User: A tryptophan on a strand marks this site on the heme-degrading monooxygenase HmoA from Geodermatophilaceae. How does this 89-residue minibinder meet it?

Target: MMTVLTTSKLRPGGEAEWDAAMRERFESAQRKPGWVSGQLLTPEDDPLSRVIVGTWNSREDWMAWHDDPAFLEKRTLLERLESAPNVTRWFHVVADARAGG

Starting binder: SPLAAFKANWAQILTNFDLNMYQARKYLELMGRRITEEGKKTGEYKEARKQLKELKKEYKEHVKSIKEYYKNELKKAKEDYKEALASGQ

Predicted complex (target, then binder):
């Protein structure tokens, strides 16, 4: 099981459009083989930053999602709204605890 | 160690560079194919050619941005390593 964090830096004024496009991509990801869970985050002190958290059964499942035409279709829109290339980090999950109930 | 940290950081930067370059190329291929197929389907060849030209222009600009960003990241990684060595690490 692998958690992946991707950091995106947004151009000022593009936040709402980027968020909408990313929510669509996020919803599509939920239907892909190997998807476990995810979050779309904004740092409290940086409104132009986003962190996409995705947990997948494997790195291979995560990568296969990146070859999906649905994933790729949003590329130009998201790029136009971003000020820097995305930065991705991959994490082996060493503990996974959830609130009960 | 400073050397181990530098090697890990360097590898991570290169992996991210490769990922961004790969995705840019795959998008170009996907959208280029779709534009071409739609032009054949509708017979609107002038519009398809215009869209392909714009797609290629956007691709070139995006690749340039990726290369500049990761060139700077590699430079920072080297400087951080030199600083770690200079501080007696």
């Amino acid at each position: 099981m692998m958690t992946v964090l991707t950091t995106s830096k947004l151009r000022p004024g593009g936040e709402a459009e980027w968020d909408a496009a990313m929510r669509e991509r996020f919803e599509s990801a939920q239907r892909k083989p190997g998807w476990v869970s995810g979050q779309l985050l904004t740092p409290e002190d940086d409104p132009l930053s986003r962190v996409i958290v995705g947990t997948w059964n494997s790195r291979e499942d995560w990568m296969a999602w990146h070859d999906d035409p649905a994933f790729l279709e949003k590329r130009t829109l998201l790029e136009r709204l971003e000020s820097a290339p995305n930065v991705t980090r991959w994490f082996h999950v060493v503990a996974d605890a959830r609130a009960g109930g | 160690s400073p050397l181990a940290a530098f090697k890990a950081n360097w590898a991570q930067i290169l992996t991210n560079f490769d990922l961004n370059m790969y995705q840019a190329r795959k998008y170009l291929e996907l959208m280029g194919r779709r534009i071409t197929e739609e032009g054949k389907k509708t017979g609107e060849y002038k519009e398809a050619r215009k869209q392909l030209k714009e797609l290629k222009k956007e691709y070139k600009e995006h690749v340039k941005s990726i290369k500049e960003y990761y060139k700077n990241e590699l430079k920072k990684a080297k400087e951080d390593y030199k600083e770690a060595l200079a501080s007696g690490q």

Model: All structures and binding outcomes here are computed rather than measured. That tryptophan, target W90, touches Q12, T15 and L19 on the binder's first helix. Binder N16 hydrogen-bonds to the backbone of target T88, and the helix continues across the target's helical face. The binder's second helix meets target E79 and the loop around P85.

User: With the start as the current lead, what do the binder edits K26V, I66M and Y70M do?

Model: The candidate comes out behind in the prediction. In the lead, binder K26 rests against target L72, while binder Y70 touches target P85 and bonds to the N86 backbone. The candidate has no reliable pose, so the cause is unclear.

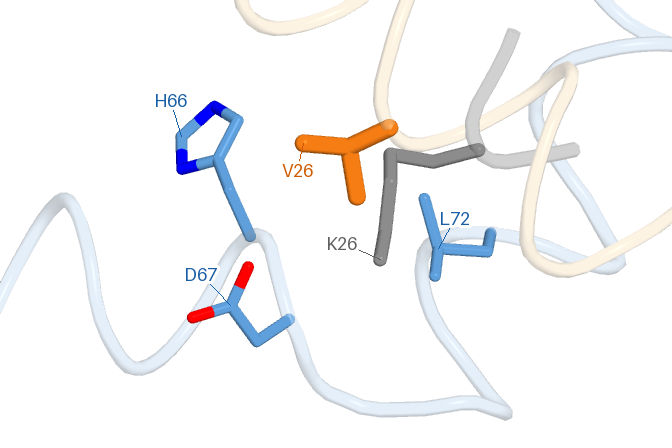
K26V near target H66, D67 and L72, with the old side chain gray, the new one orange and target residues blue. Each close-up shows one of several predicted models, with close polar atoms joined by dashes; the discussion ignores those that don't recur across predictions.

User: What about L19V with Y22R?

Model: Predicted binding is unchanged, and the lead stays. The smaller valine still reaches target W62 and W90. Arginine turns the hydrogen bond with target D67 into a salt bridge and touches M63, so both positions appear to keep their roles.

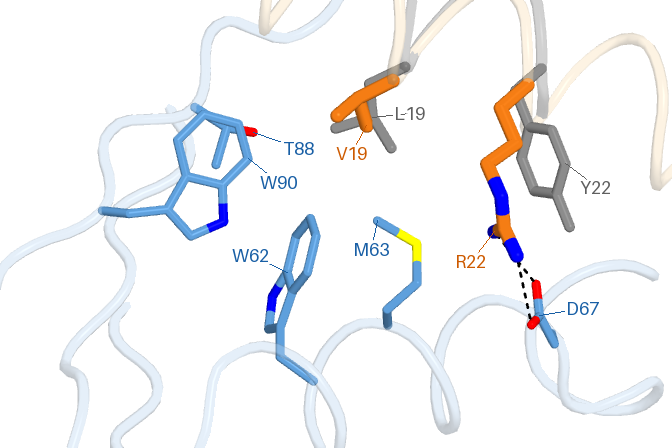
L19V and Y22R with target W62, M63, D67 and W90.

User: And N16M with Q23W?

Model: This is a large predicted loss, with no dependable pose. Methionine lacks the amide that bonds to target T88, and tryptophan is much bulkier than the glutamine lying against target F71 and R75. Either could be responsible.

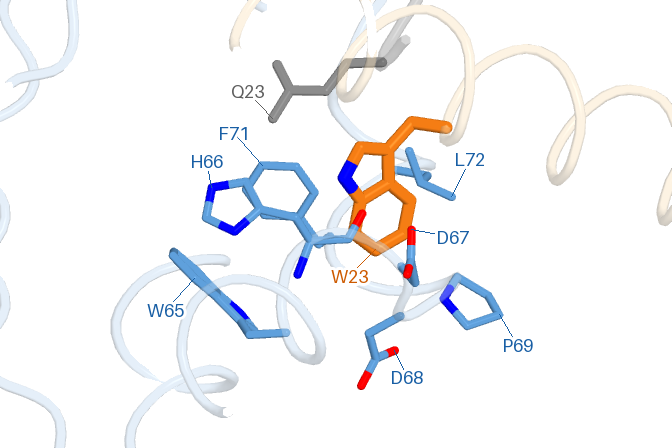
Q23W overlaid on the lead's pose, near target H66, F71 and L72.

User: How do N16S and N20D fare?

Model: Predicted binding is reduced, and the binder's placement becomes uncertain. Both asparagines bond to the target backbone, at T88 and N86 respectively. Serine may be too short, while aspartate's side chain cannot donate a hydrogen bond.

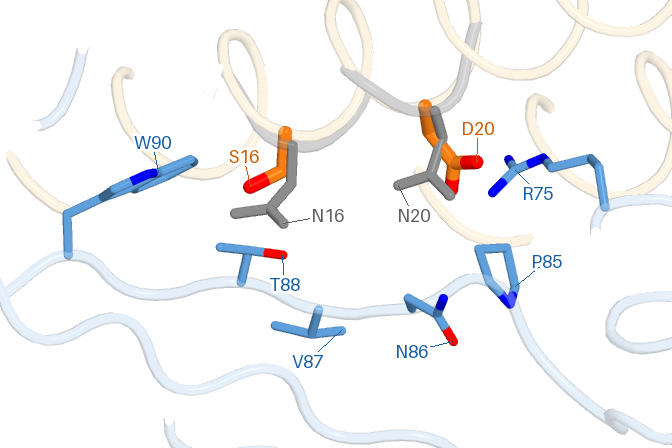
N16S and N20D overlaid on the lead's pose, near target N86 and T88.

User: What happens with N16G, Y69W and Y70V?

Model: The candidate falls far behind in the prediction. Glycine removes the side chain that holds target V87 and T88, and both tyrosines against target P85 change shape. No trustworthy pose emerges to show which matters most.

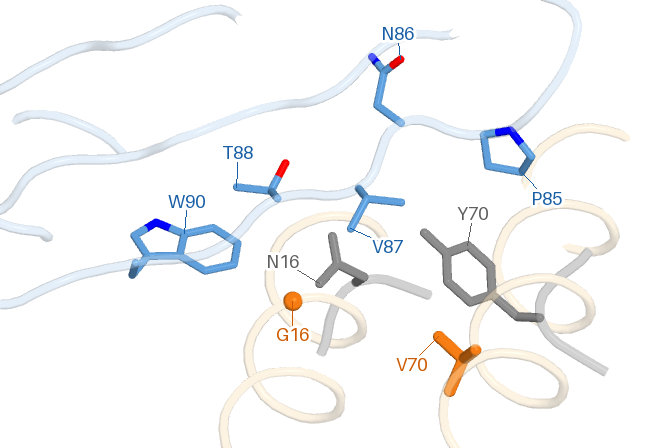
N16G and Y70V with target P85, N86, V87 and T88.

User: What about Q12L, N20Q and H62K?

Model: Together they give a predicted gain and become the current lead. Binder position 12 shifts from target W90 to R89, and binder K62 replaces a hydrogen bond to target E79 with a salt bridge. Binder positions 20 and 70 lose their bonds to target N86, as does binder Y27 to target T76. The charge pair and new packing may outweigh those losses, but no edit can be credited alone.

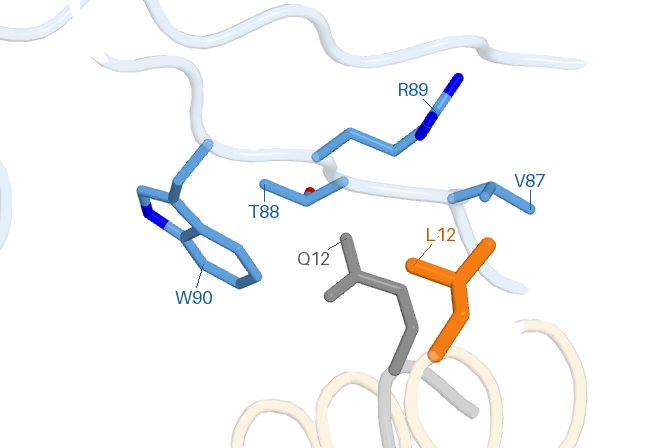
Q12L beside target R89 and W90.

User: And Q23Y alone?

Model: It is predicted to be neutral and is not kept. Where glutamine only brushes the target in this lead, tyrosine lies against target H66, F71 and R75 and hydrogen-bonds to H66. Binder Y22 loses its packing against target D67, perhaps offsetting that.

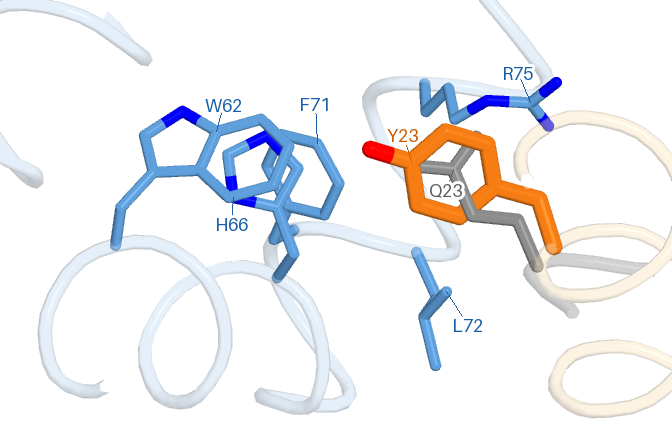
Q23Y among target H66, F71 and R75.

User: What does I66L do?

Model: Predicted binding is improved, so L66 joins the current lead. On the second helix, isoleucine has no consistent target contact, and leucine merely grazes target P85. The effect may be indirect: binder Q20 now settles against that proline, and binder Y27 regains its bond to target T76.

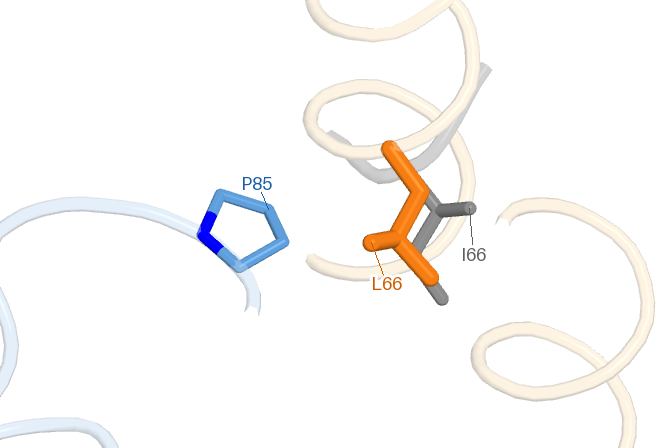
I66L beside target P85.

User: How about Q20N, A24S and L66I?

Model: They are predicted to be strongly deleterious. Binder positions 24 and 66 lose only faint contacts, while binder N20 bonds to target R75 and N86, and binder Y70 also bonds to N86. The contacts do not explain this result, and added hydrogen bonds are evidently no guarantee.

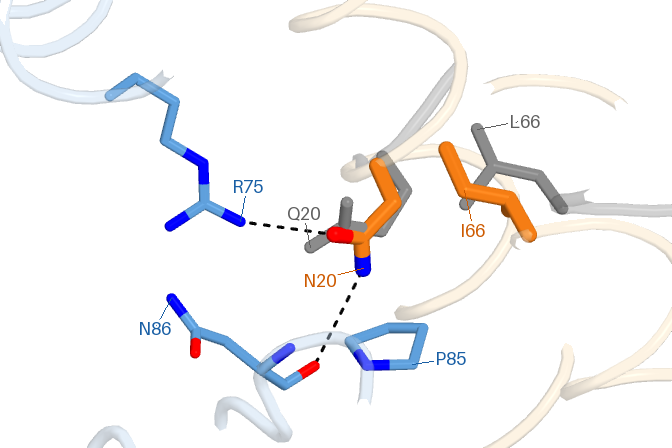
Q20N and L66I with target R75, P85 and N86.

User: And K26Y, R34L and K62T?

Model: Predicted binding is greatly reduced. The salt bridges from binder R34 and K62 to target E73 and E79 disappear. The binder also sits differently, with position 26 moving from target L72 to R59. Those charge pairs may help set its orientation.

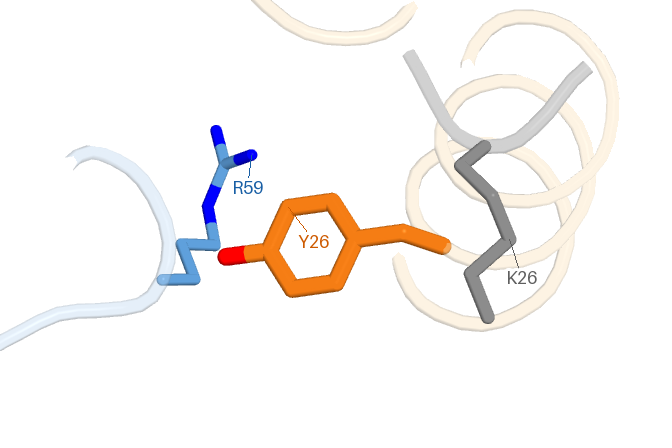
K26Y near target R59, with the old binder overlaid on the new pose.

User: What comes of N16M, Q23I and A24Q?

Model: A large predicted loss, without a settled pose. The nonpolar replacements cannot reproduce the side-chain hydrogen bonds to target T88 and R75. Glutamine might also crowd target R75, which the alanine just skims.

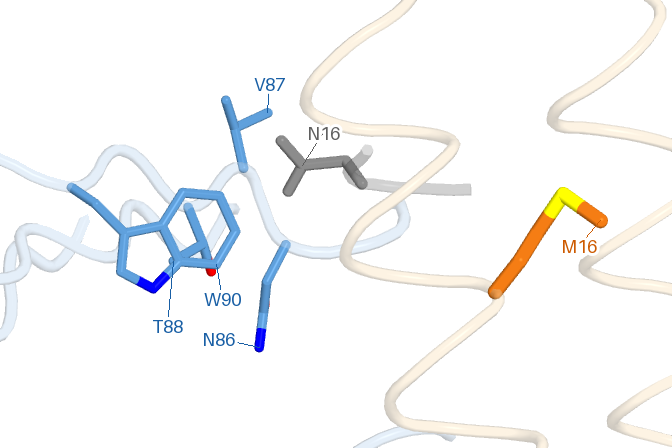
N16M overlaid on the lead's pose, near target V87 and T88.

User: What about Q20F, Y22V and Y27L?

Model: This candidate comes out far behind in the prediction and cannot be placed reliably. It removes the hydroxyls that bond to target D67 and T76 and puts a ring where glutamine meets target P85. This partly polar surface may be a poor match for so many nonpolar replacements.

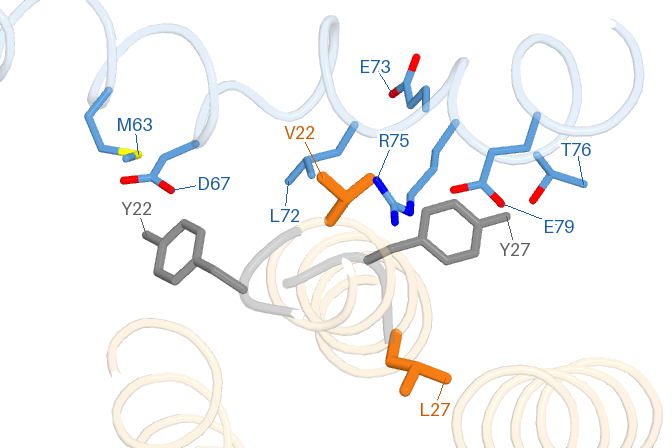
Y22V and Y27L overlaid on the lead's pose, near target M63, D67, R75 and T76.

User: How do L12K and L19I compare?

Model: Predicted binding is sharply reduced. Leucine at binder position 12 rests on target R89, whereas lysine hardly reaches it, possibly through charge repulsion. Isoleucine keeps target W62 and W90 but loses M63. A new salt bridge from binder K26 to target D67 does not compensate.

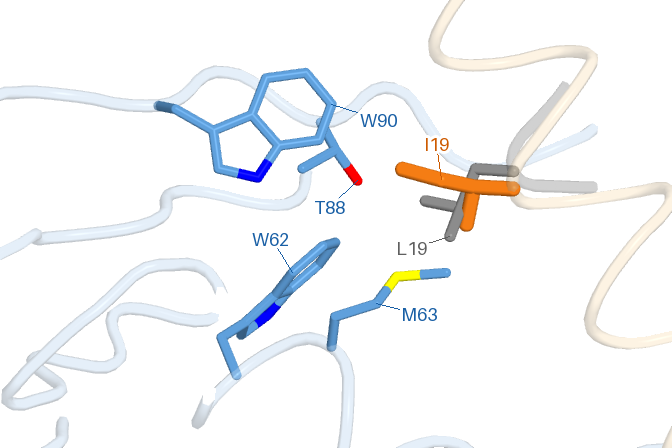
L19I with target W62, M63 and W90.

User: And Y27S?

Model: The edit is predicted to be neutral, leaving the lead in place. Serine gives up the packing against target R75 and the bond to T76, while binder Q23 picks up target H66. The tyrosine's contacts therefore seem dispensable here.

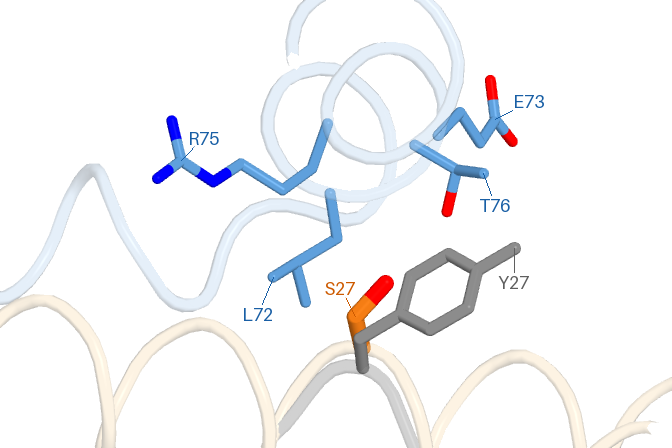
Y27S near target L72, R75 and T76.

User: What do N16Y and Y70F do?

Model: They bring a large predicted loss and no convincing pose. Phenylalanine retains the ring that meets target P85, whereas tyrosine replaces a compact amide against the target strand. That points toward N16Y, though the edits are not separated.

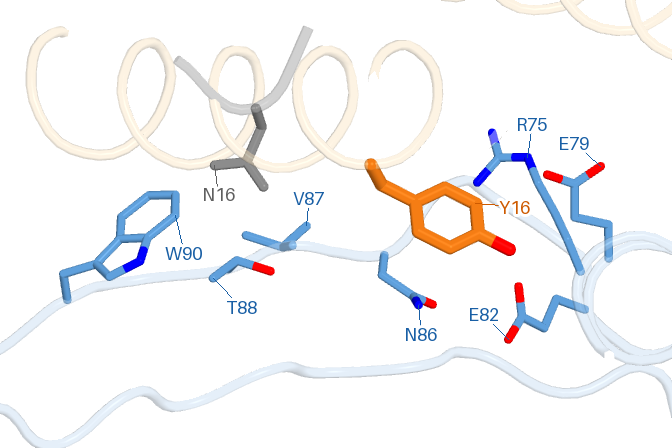
N16Y overlaid on the lead's pose, near target N86, V87 and T88.

User: What about Q23W with Y69I?

Model: The pair is predicted to be highly deleterious, leaving the pose unresolved. Tyrosine is tolerated at binder position 23, but tryptophan may be too large beside target F71 and R75. Removing the ring against target A84 and P85 could also cost.

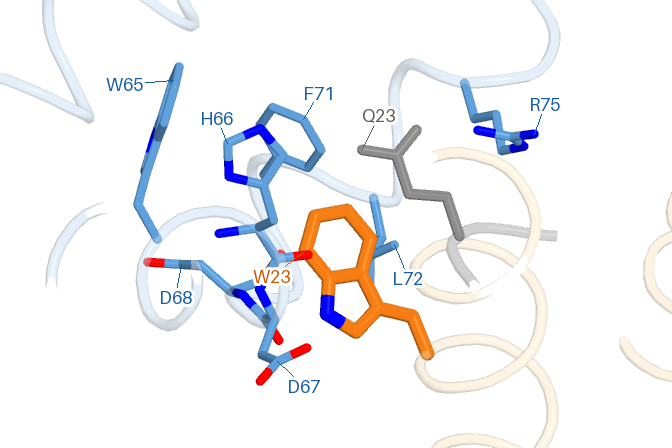
Q23W overlaid on the lead's pose, near target H66, F71 and R75.

User: And N16Q, K62Y and L66W?

Model: Predicted binding is much reduced, with no clear placement. Glutamine keeps the amide but may overshoot target T88. Tyrosine cannot form the salt bridge to target E79, and tryptophan adds bulk near target P85, so several causes are plausible.

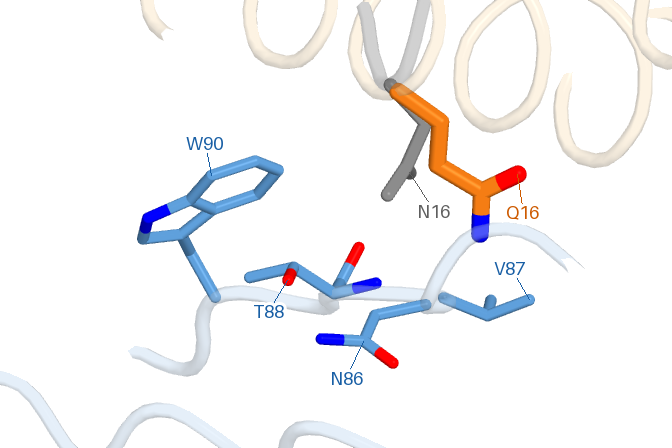
N16Q overlaid on the lead's pose, near target V87 and T88.

User: How do Y27F and Y70L fare?

Model: They land far behind in the prediction, and the pose is uncertain. Phenylalanine cannot bond to target T76, but Y27S loses that bond without penalty. Suspicion falls more on Y70L, which removes a ring from target P85.

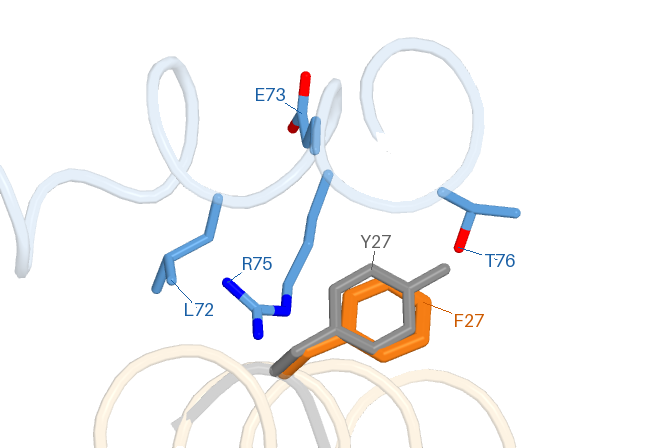
Y27F overlaid on the lead's pose, near target R75 and T76.

User: What about T15A with Q23E?

Model: The candidate comes out ahead in the prediction and becomes the current lead. Alanine still touches target W90. Glutamate keeps target F71, adds H66 and turns the hydrogen bond with R75 into a salt bridge, although binder Q20 slips off target P85. Charge pairing is a plausible reason, but T15A may contribute.

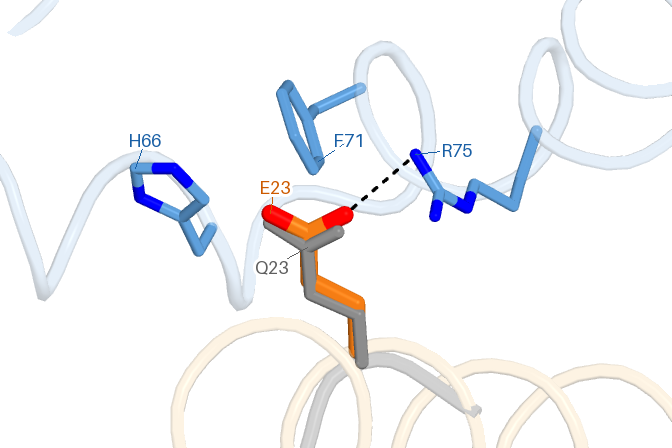
Q23E with target H66, F71 and R75.

User: Which design is best overall?

Model: The best is this one: SPLAAFKANWALILANFDLQMYEARKYLELMGRRITEEGKKTGEYKEARKQLKELKKEYKEKVKSLKEYYKNELKKAKEDYKEALASGQ

It carries Q12L, T15A, N20Q, Q23E, H62K and I66L. It comes out far ahead of the start in the prediction, with a confidently modelled interface.

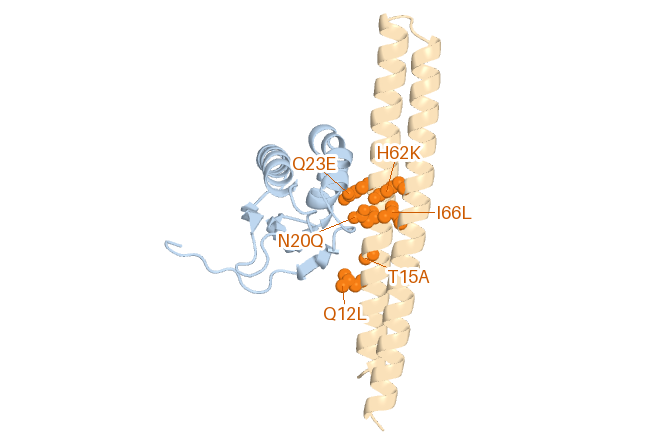
The final complex, with the target pale blue, the binder pale orange and side chains that differ from the start as orange spheres.

User: What does this target want from a binder?

Model: The predictions favor nonpolar side chains at binder positions 12, 15 and 19, against target R89, W90, W62 and M63. They also favor asparagine at binder position 16, bonded to the target T88 backbone. Every candidate replacing it loses a reliable pose, although none changes it alone.

Along the target's helices, the favored pattern is complementary charge: binder E23, R34 and K62 opposite target R75, E73 and E79, with a hydrogen-bond donor at binder position 22 for target D67. Near target P85, the predictions favor leucine at binder position 66, the only gain traced to a single edit, and keeping binder Y69 and Y70. Binder position 27 tolerates serine.

Judging from combined edits, the things to avoid in the binder are replacing N16 or Y70, placing tryptophan at 23 or lysine at 12, and stripping the positive charges that face the target's glutamates.